Substitutions in an antibody Fv against an HPt domain-containing protein

The target is an HPt domain-containing protein from Desulfovibrionaceae.

Target sequence: MLRDISRRYFADEFELNEPDVEELIQEALTTLAKGIEKLEQCFDQGHEAAELKEIAHALKGNLLNMGLPDQAQKALDVEDELEQDRELARSHFLALKRELENF

Starting Fv, with heavy and light chains each numbered sequentially: VH: QVQLVQSGAEVKKPGASVKVSCRASGYTITNRQFSWVRQAPGQGLEWMGWINVMFGETDYSQKLQGRVTMTTDTSTNTVYMELRTLQSDDTAVYYCARVVFIWSGLSAEIAFAVWGQGTTVTVSS VL: DVVMTQSPLSLPVTLGQPASISCRSSQSLVNSNGNNGLNWFQQGPGQSPRRLIYKASIRYSGVPDRFSGSGSGTDFTLKISRVEAEDVGVYYCMQSLDTRATFGGGTKVEIK

The predicted pose of the binder on its target:
């Protein structure tokens, strides 16, 4: 579902053939998975809000550039919440992570 | 088809400002990023900066920082570039381009997808 | 800033013969994924630039297979195996190691 949205985005925006589109998707998924894992680890280890915001900001960029603006907005919400309500930010991050696991 | 159509040629005096428009058709600009590149007569391409429409984020070349502003109007599906305090060496063709970022961890590569037709800006006294 | 240097500045070529264009960067263009952030563009006379190659060697859809890119790190080459009349114009390399692109000075390909 999200993968099909992202595949069409890359195909349309880059005008690439199918093998090259699949390669871009795999690179994006690898980058996204690393960012999710890092953010979760930093949450678990009690890292500073500034560091968490930097990672959330990168996730936002990744998701937008995969053609997933709704998910990018959710990552921005996490980024914005981190200094005001860290537990809410973590809850929203975990919800976003679950949404992306079905990619 | 996706097209970027730019505003017409401009003639300006030194010290003035110019605002070039770039209207997209075939898609909405809302979830997209755009860059501006200029080319002085007989010279190569010079990157000016980019704008992320959804988040309003910008980054400008160091050379132009403080003189350039990029904005958008989603109601007219248009991206703008304004260059202030014009001098004769700002005479160039100004291109807008659809760009796509491909992230690699905390960094990204920029890819230029679609270019506008260019807008000639002439600065003469 | 990353400085991109192209050579030659002018490349007269006979129709049907190969062409080779060099691009060098002031620092490595290998990104954190191991890919090279190096792109090639062609600008025909009076035209907007058009994209040819990304990641040093990958052609965009619709780009003829007579165009090929190679190289890694700081040294890159664009080759045209058999130049056609439509290939005239100025070729630019561009680093895209990050979102702050830098272009080379260009190489003018012309038919002699």
């Amino acid at each position: 579902m999200l993968r099909d949205i992202s595949r069409r985005y890359f195909a349309d925006e880059f005008e690439l053939n199918e093998p090259d589109v699949e390669e871009l998707i795999q690179e994006a998924l690898t980058t996204l998975a690393k960012g999710i894992e890092k953010l979760e680890q930093c949450f678990d280890q009690g890292h500073e809000a500034a560091e968490l915001k930097e990672i959330a900001h990168a996730l936002k960029g990744n998701l937008l550039n995969m053609g997933l603006p709704d998910q990018a907005q959710k990552a921005l919400d996490v980024e914005d919440e981190l200094e005001q309500d860290r537990e809410l930010a973590r809850s929203h991050f975990l919800a976003l992570k679950r949404e992306l696991e079905n990619f | 088809q996706v097209q970027l159509v730019q505003s017409g040629a401009e003639v300006k005096k030194p010290g003035a400002s110019v605002k070039v428009s770039c209207r997209a058709s075939g898609y909405t600009i809302t979830n997209r990023q755009f860059s501006w590149v200029r080319q002085a007569p007989g010279q190569g391409l010079e990157w000016m900066g980019w704008i992320n429409v959804m988040f309003g984020e910008t980054d400008y070349s160091q050379k132009l920082q403080g003189r350039v502003t990029m904005t958008t109007d989603t109601s007219t599906n248009t991206v703008y570039m304004e260059l202030r305090t014009l001098q004769s060496d700002d005479t160039a063709v100004y291109y807008c381009a659809r760009v796509v970022f491909i992230w690699s961890g905390l960094s990204a590569e920029i890819a230029f997808a679609v270019w506008g037709q260019g807008t000639t800006v002439t600065v003469s006294s | 800033d990353v400085v991109m240097t192209q050579s030659p500045l002018s490349l007269p070529v006979t129709l049907g013969q190969p062409a080779s264009i060099s691009c060098r960067s002031s620092q490595s263009l290998v990104n954190s994924n191991g890919n090279n952030g190096l792109n090639w563009f062609q600008q025909g006379p009076g035209q907007s630039p058009r994209r040819l190659i990304y990641k040093a060697s990958i052609r965009y859809s619709g780009v003829p297979d007579r165009f090929s890119g190679s190289g890694s790190g700081t040294d890159f080459t664009l080759k045209i195996s058999r130049v056609e009349a439509e290939d005239v114009g100025v070729y630019y390399c561009m680093q895209s190691l990050d979102t702050r692109a830098t272009f080379g000075g260009g190489t003018k390909v012309e038919i002699k």

Every structure and binding outcome here is computed rather than measured.

1. Round 1 puts threonine in place of light Ser61, which touches target Glu15 and Leu16 and shares a backbone hydrogen bond with Glu15. The Fv is predicted to be about as sticky as before, so the starting design remains the template, the best design so far. Threonine keeps that bond and adds others to the backbone of both residues, without evident benefit.

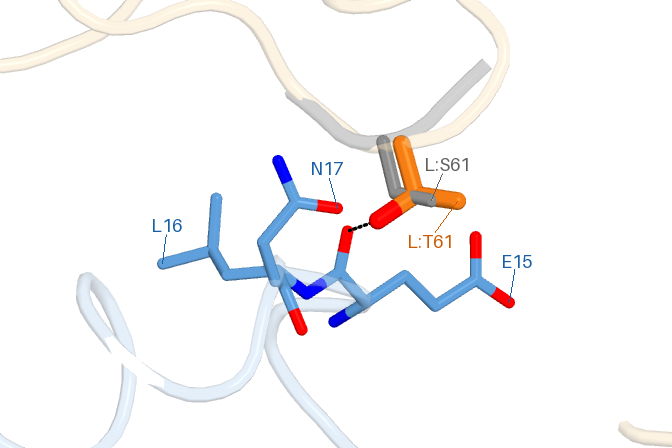
Threonine (orange) in place of light Ser61 (gray), with target Glu15, Leu16 and Asn17 (blue). In every panel, a dashed line is a polar contact in that particular model; the text counts only contacts that most of the models share.

2. Leucine goes in place of heavy Ser104, which grazes target Thr31. The variant is expected to attach about as firmly, and the template stands. Leucine also only brushes Thr31, so its added hydrophobic surface probably goes unused.

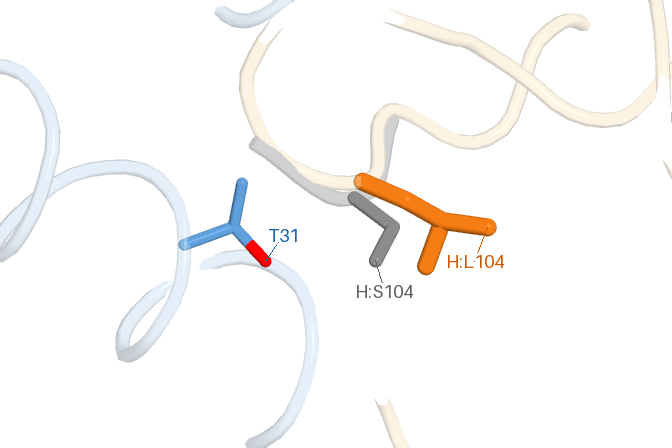
Leucine in place of heavy Ser104, with target Thr31.

3. Tryptophan goes in place of heavy Met54, which rests on target Pro69 and Gln73. As modelled, the variant seems no different as a binder and is set aside. Tryptophan contacts target Leu64 and Pro69 and hydrogen-bonds to Gln73, but lost light-chain bonds to target Glu15 and Glu27 may cancel any gain.

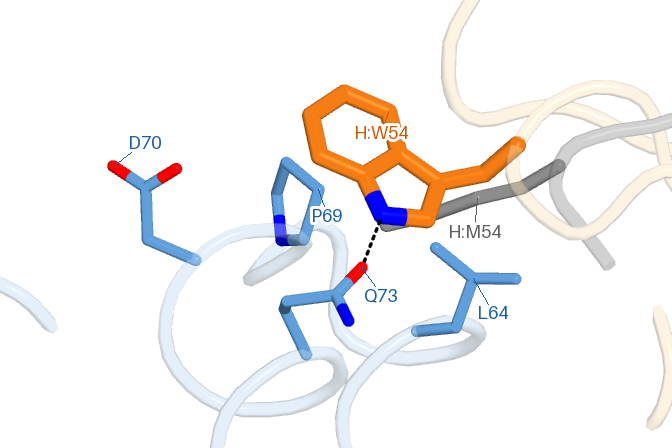
Tryptophan in place of heavy Met54, with target Leu64, Pro69 and Gln73.

4. This round puts isoleucine in place of heavy Gln33, phenylalanine in place of heavy Met54, threonine in place of heavy Glu109 and serine in place of light Thr99. Gln33 skims target Tyr9, Leu64 and Asn65, Met54 meets Pro69 and Gln73, and the others lack steady contacts. The Fv is predicted to bind less readily, and the template stands. Heavy Phe54 covers target Leu64 and Pro69, and heavy Thr109 bonds to target Glu27. Light-chain bonds to target Glu15 and Glu27 disappear, as does heavy Ile102's contact with target Phe14. These losses may explain the decline, though no single substitution can be blamed.

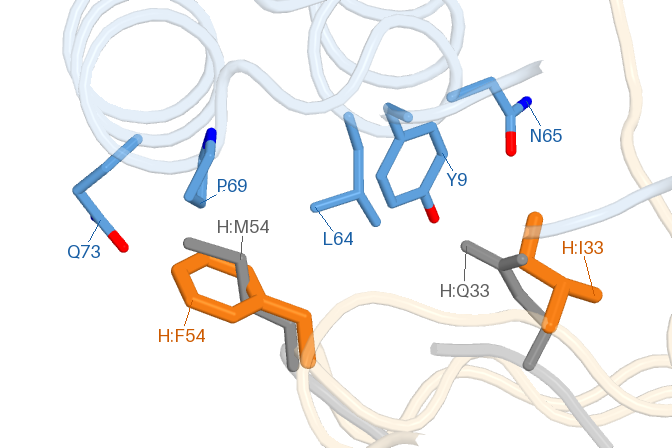
Phenylalanine and isoleucine in place of heavy Met54 and Gln33, with target Leu64, Asn65 and Pro69.

5. Alanines go in place of heavy Arg32 and light Tyr54, leucine in place of heavy Trp103 and methionine in place of light Lys55. Arg32 and Lys55 form salt bridges with target Glu13 and Glu27, Tyr54 touches target Leu16, and Trp103 covers target Gly61, Asn62 and Asn65. Predicted binding is diminished, and none is kept. Heavy Leu103 retains target Gly61 and Asn62 and gains a backbone bond to Thr31, while light Met55 meets target Leu24. The alanines make no lasting contact, and the lost salt bridges and aromatic surface plausibly share the cost.

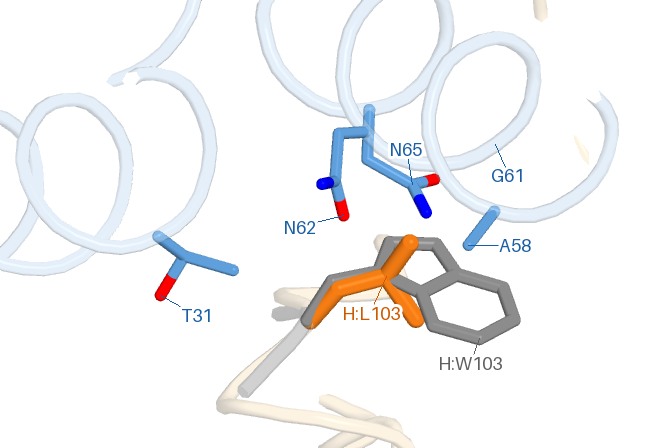
Leucine in place of heavy Trp103, with target Thr31, Gly61, Asn62 and Asn65.

6. Arginine goes in place of heavy Ser107, which has no steady target contact. It wins by a wide margin on predicted binding and enters the template. Arginine has no steady partner either, but heavy Leu106 now reaches target Ile55, and light Tyr54 and Ile58 reach target Phe14 and Asp20. A shifted loop or longer-range attraction to this acidic target may be responsible.

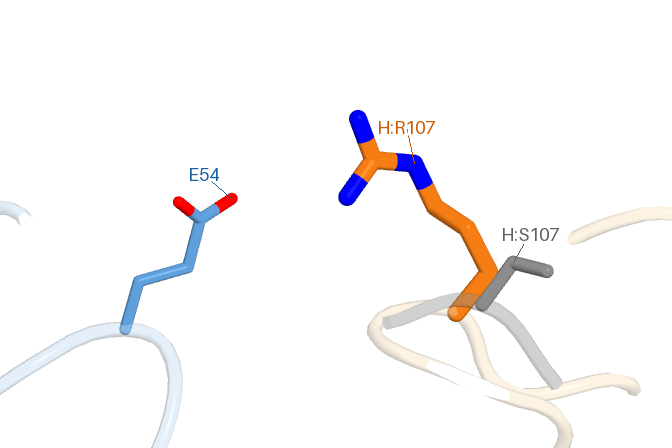
Arginine in place of heavy Ser107, with target Glu54.

7. Methionine goes in place of heavy Phe55, which lies against target Lys60, Leu64, Ala72 and Leu76. This renders the modelled Fv far less sticky, so phenylalanine stays. Methionine settles instead on target His57, Lys60 and Gly61, and heavy Glu57 loses its salt bridge to Lys60. The rigid ring probably fills this largely hydrophobic helical patch better than a flexible chain.

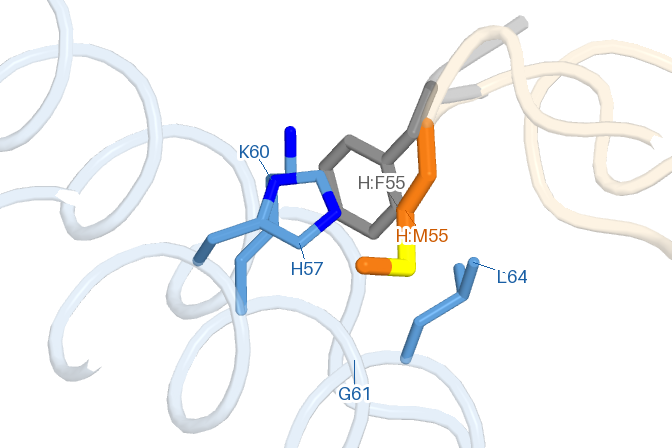
Methionine in place of heavy Phe55, with the old binder laid onto the new pose beside target His57, Lys60, Gly61 and Leu64.

8. Glutamine goes in place of heavy Ala113, which just reaches target Glu13. The Fv is expected to attach more firmly and becomes the template. The longer side chain rests on target Phe14, probably burying more of that ring, and heavy Trp103 gains a backbone hydrogen bond to target Thr31.

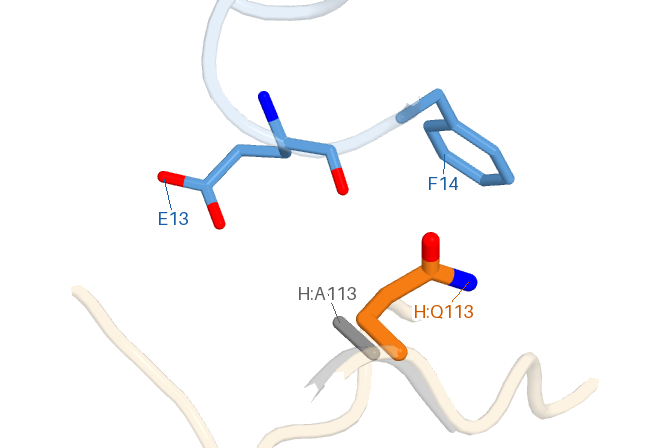
Glutamine in place of heavy Ala113, with target Glu13 and Phe14.

9. Tyrosine goes in place of heavy Trp103, which covers target Ala58, Gly61 and Asn62 and hydrogen-bonds to Thr31 and the Gly61 backbone. The modelled variant seems a weaker binder and is set aside. Tyrosine keeps the packing and the Thr31 bond but loses the Gly61 bond, suggesting that the indole NH contributes.

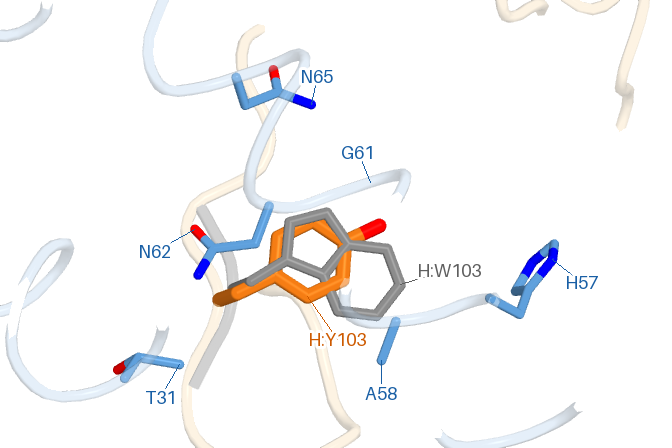
Tyrosine in place of heavy Trp103, with target Thr31, Ala58, Gly61 and Asn62.

10. The heavy chain takes isoleucine in place of Asn31, leucine in place of Phe55, histidine in place of Trp103 and glycine in place of Leu106. On the target, the old residues respectively touch Pro69, the Leu64 patch, the Gly61 surface, and Glu54 and Ile55. The Fv is predicted to bind far less readily, and the template stands. The variant cannot be placed reliably, so its contacts are unknown. Shrinking several hydrophobic side chains together is a plausible cause.

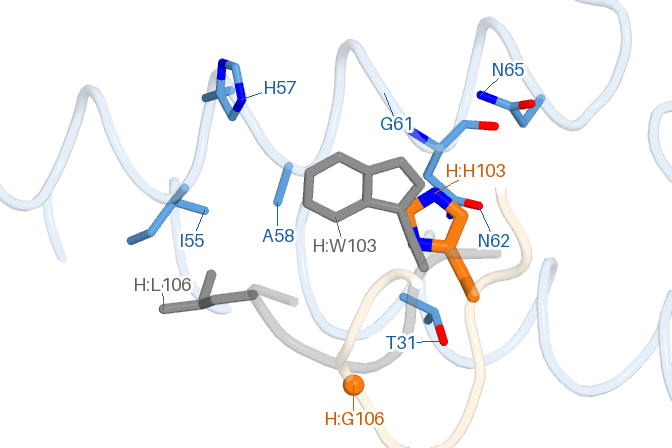
Histidine and glycine in place of heavy Trp103 and Leu106, laid onto the earlier design's pose beside target Ile55, Ala58 and Gly61.

11. Phenylalanine goes in place of heavy Tyr27, aspartate in place of heavy Asn31, leucine in place of heavy Phe101 and threonine in place of light Lys55. On the target, the old residues respectively graze Glu13, touch Pro69, make a backbone bond to Asn65 and pair with Glu27. Computed binding is greatly diminished, and none is kept. No dependable complex emerges to explain this, although a more negative Fv may suit the acidic target poorly.

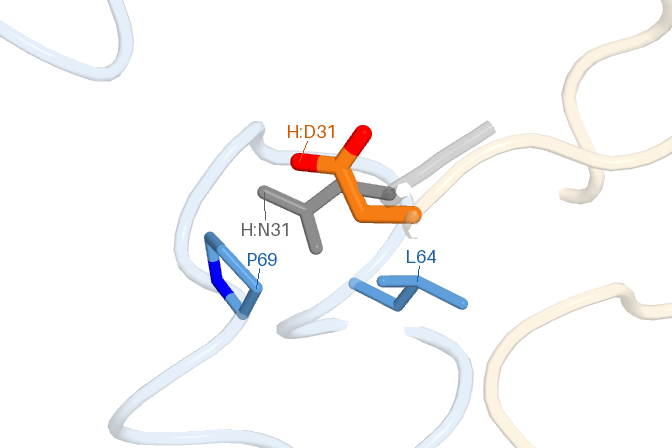
Aspartate in place of heavy Asn31, with target Leu64 and Pro69.

12. Glutamate goes in place of heavy Gln33, which brushes target Leu64 and Asn65. It roughly ties with the template on predicted binding and is not adopted. Glutamate hydrogen-bonds to Asn65, a gain perhaps offset by the cost of partly burying a charge.

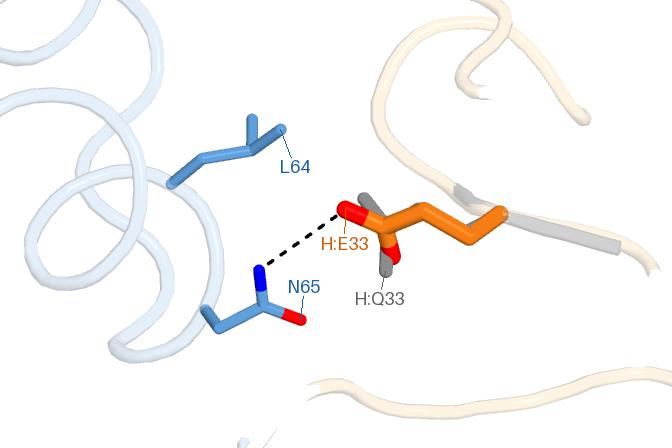
Glutamate in place of heavy Gln33, with target Leu64 and Asn65.

13. Methionine goes in place of heavy Asn52, which lightly touches target Leu64. This leaves the modelled Fv less sticky, so asparagine stays. Methionine sits against Leu64, while heavy Arg98 gains packing with target Glu13 but loses its hydrogen bond to target Tyr9. These contacts do not clearly explain the decline.

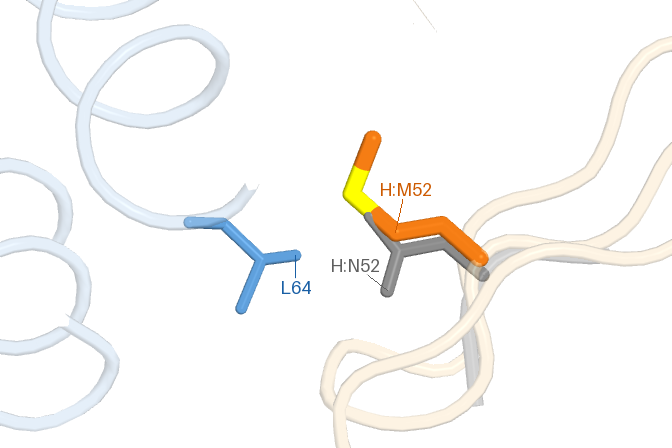
Methionine in place of heavy Asn52, with target Leu64.

14. Tyrosine goes in place of heavy Trp103, valine in place of heavy Ala111, methionine in place of light Ser61 and serine in place of light Thr99. The first three old residues respectively contact the target's Gly61 surface, Phe14 and Glu15, while Thr99 has no steady partner. The Fv is expected to attach more firmly, and all four enter the template. Packing partners are unchanged, the hydrogen bond to target Gly61 is lost, and heavy Gln33 gains one to target Asn65. Since tyrosine alone is unfavorable in round 9, its companions presumably compensate, but none is tested separately.

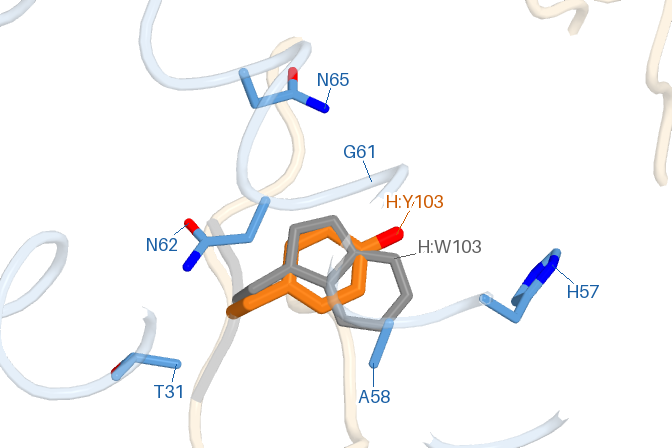
Tyrosine in place of heavy Trp103, with target Ala58, Gly61, Asn62 and Asn65.

15. Lysine goes in place of light Arg59, which skims target Leu16. The modelled variant seems an equivalent binder, and the template stands. Lysine keeps both the charge and the marginal contact, which probably explains the tie.

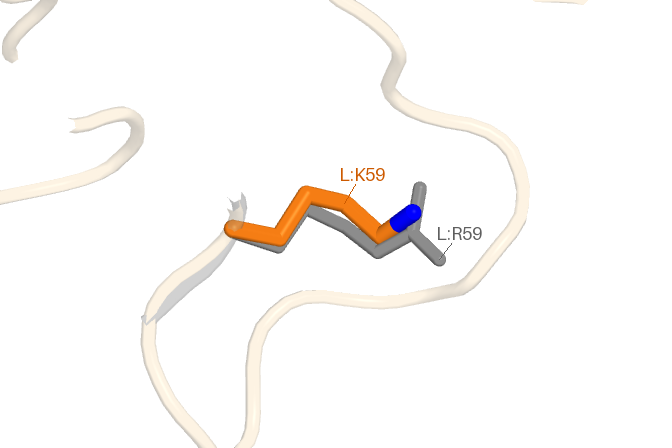
Lysine in place of light Arg59, with no target residue near enough to draw.

16. Tryptophan goes in place of heavy Phe101, arginine in place of heavy Ser104 and phenylalanines in place of heavy Tyr103 and light Tyr60. On the target, the old residues respectively bond to Asn65, graze Thr31, cover the Gly61 surface, and touch Phe14 and Leu16. The Fv is predicted to bind far less readily, and none is kept. Heavy Trp101 and Phe103 preserve the earlier contacts, and heavy Arg104 forms a salt bridge with target Glu27. However, light Phe60 and Tyr54 lose target Phe14, and hydrogen bonds from heavy Gln33 and light Arg51 disappear. Those losses may outweigh the new charge pairing.

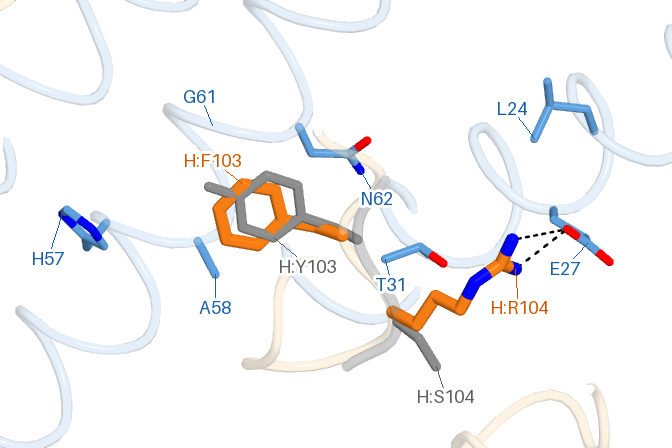
Phenylalanine and arginine in place of heavy Tyr103 and Ser104, with target Glu27, Thr31, Ala58 and Gly61.

The best design is the round 14 template, with a confidently modelled interface and far better predicted binding than the start. It carries heavy Tyr103, Arg107, Val111 and Gln113, and light Met61 and Ser99.

Final sequence: VH: QVQLVQSGAEVKKPGASVKVSCRASGYTITNRQFSWVRQAPGQGLEWMGWINVMFGETDYSQKLQGRVTMTTDTSTNTVYMELRTLQSDDTAVYYCARVVFIYSGLRAEIVFQVWGQGTTVTVSS VL: DVVMTQSPLSLPVTLGQPASISCRSSQSLVNSNGNNGLNWFQQGPGQSPRRLIYKASIRYMGVPDRFSGSGSGTDFTLKISRVEAEDVGVYYCMQSLDSRATFGGGTKVEIK

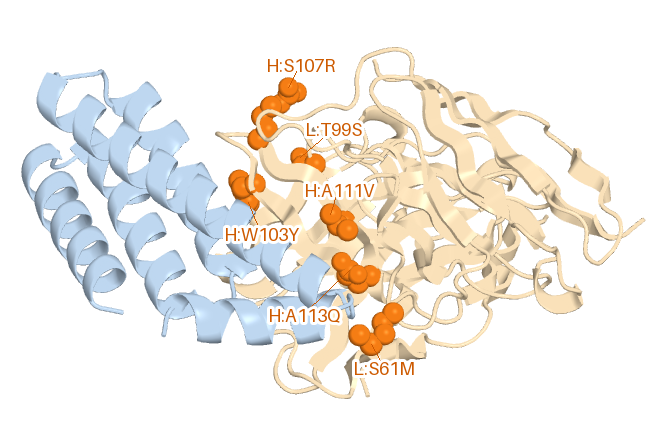
The final complex, with the target pale blue, the binder pale orange and side chains that differ from the start as orange spheres.

The predictions favor aromatic side chains against the target's helices. Heavy Phe55 suits the patch around target Leu64, Ala72 and Leu76. Heavy position 103 covers target Gly61, where tryptophan beats tyrosine in isolation, although tyrosine serves in the final combination. The predictions also favor enclosing target Phe14 and Leu16, using heavy Val100, Ile102, Val111 and Gln113 and light Tyr54 and Tyr60.

Around this packing, the favored designs match charges: heavy Arg32 and Arg98 with target Glu13, light Arg51 and Lys55 with target Glu15 and Glu27, and heavy Glu57 with target Lys60. Arginine at heavy 107 gives the largest predicted gain despite lacking a steady contact. The models disfavor methionine at heavy 52 or 55, and combinations that strip aromatic packing or salt bridges. An extra hydrogen bond alone, as at light 61 or heavy 33, need not improve predicted binding.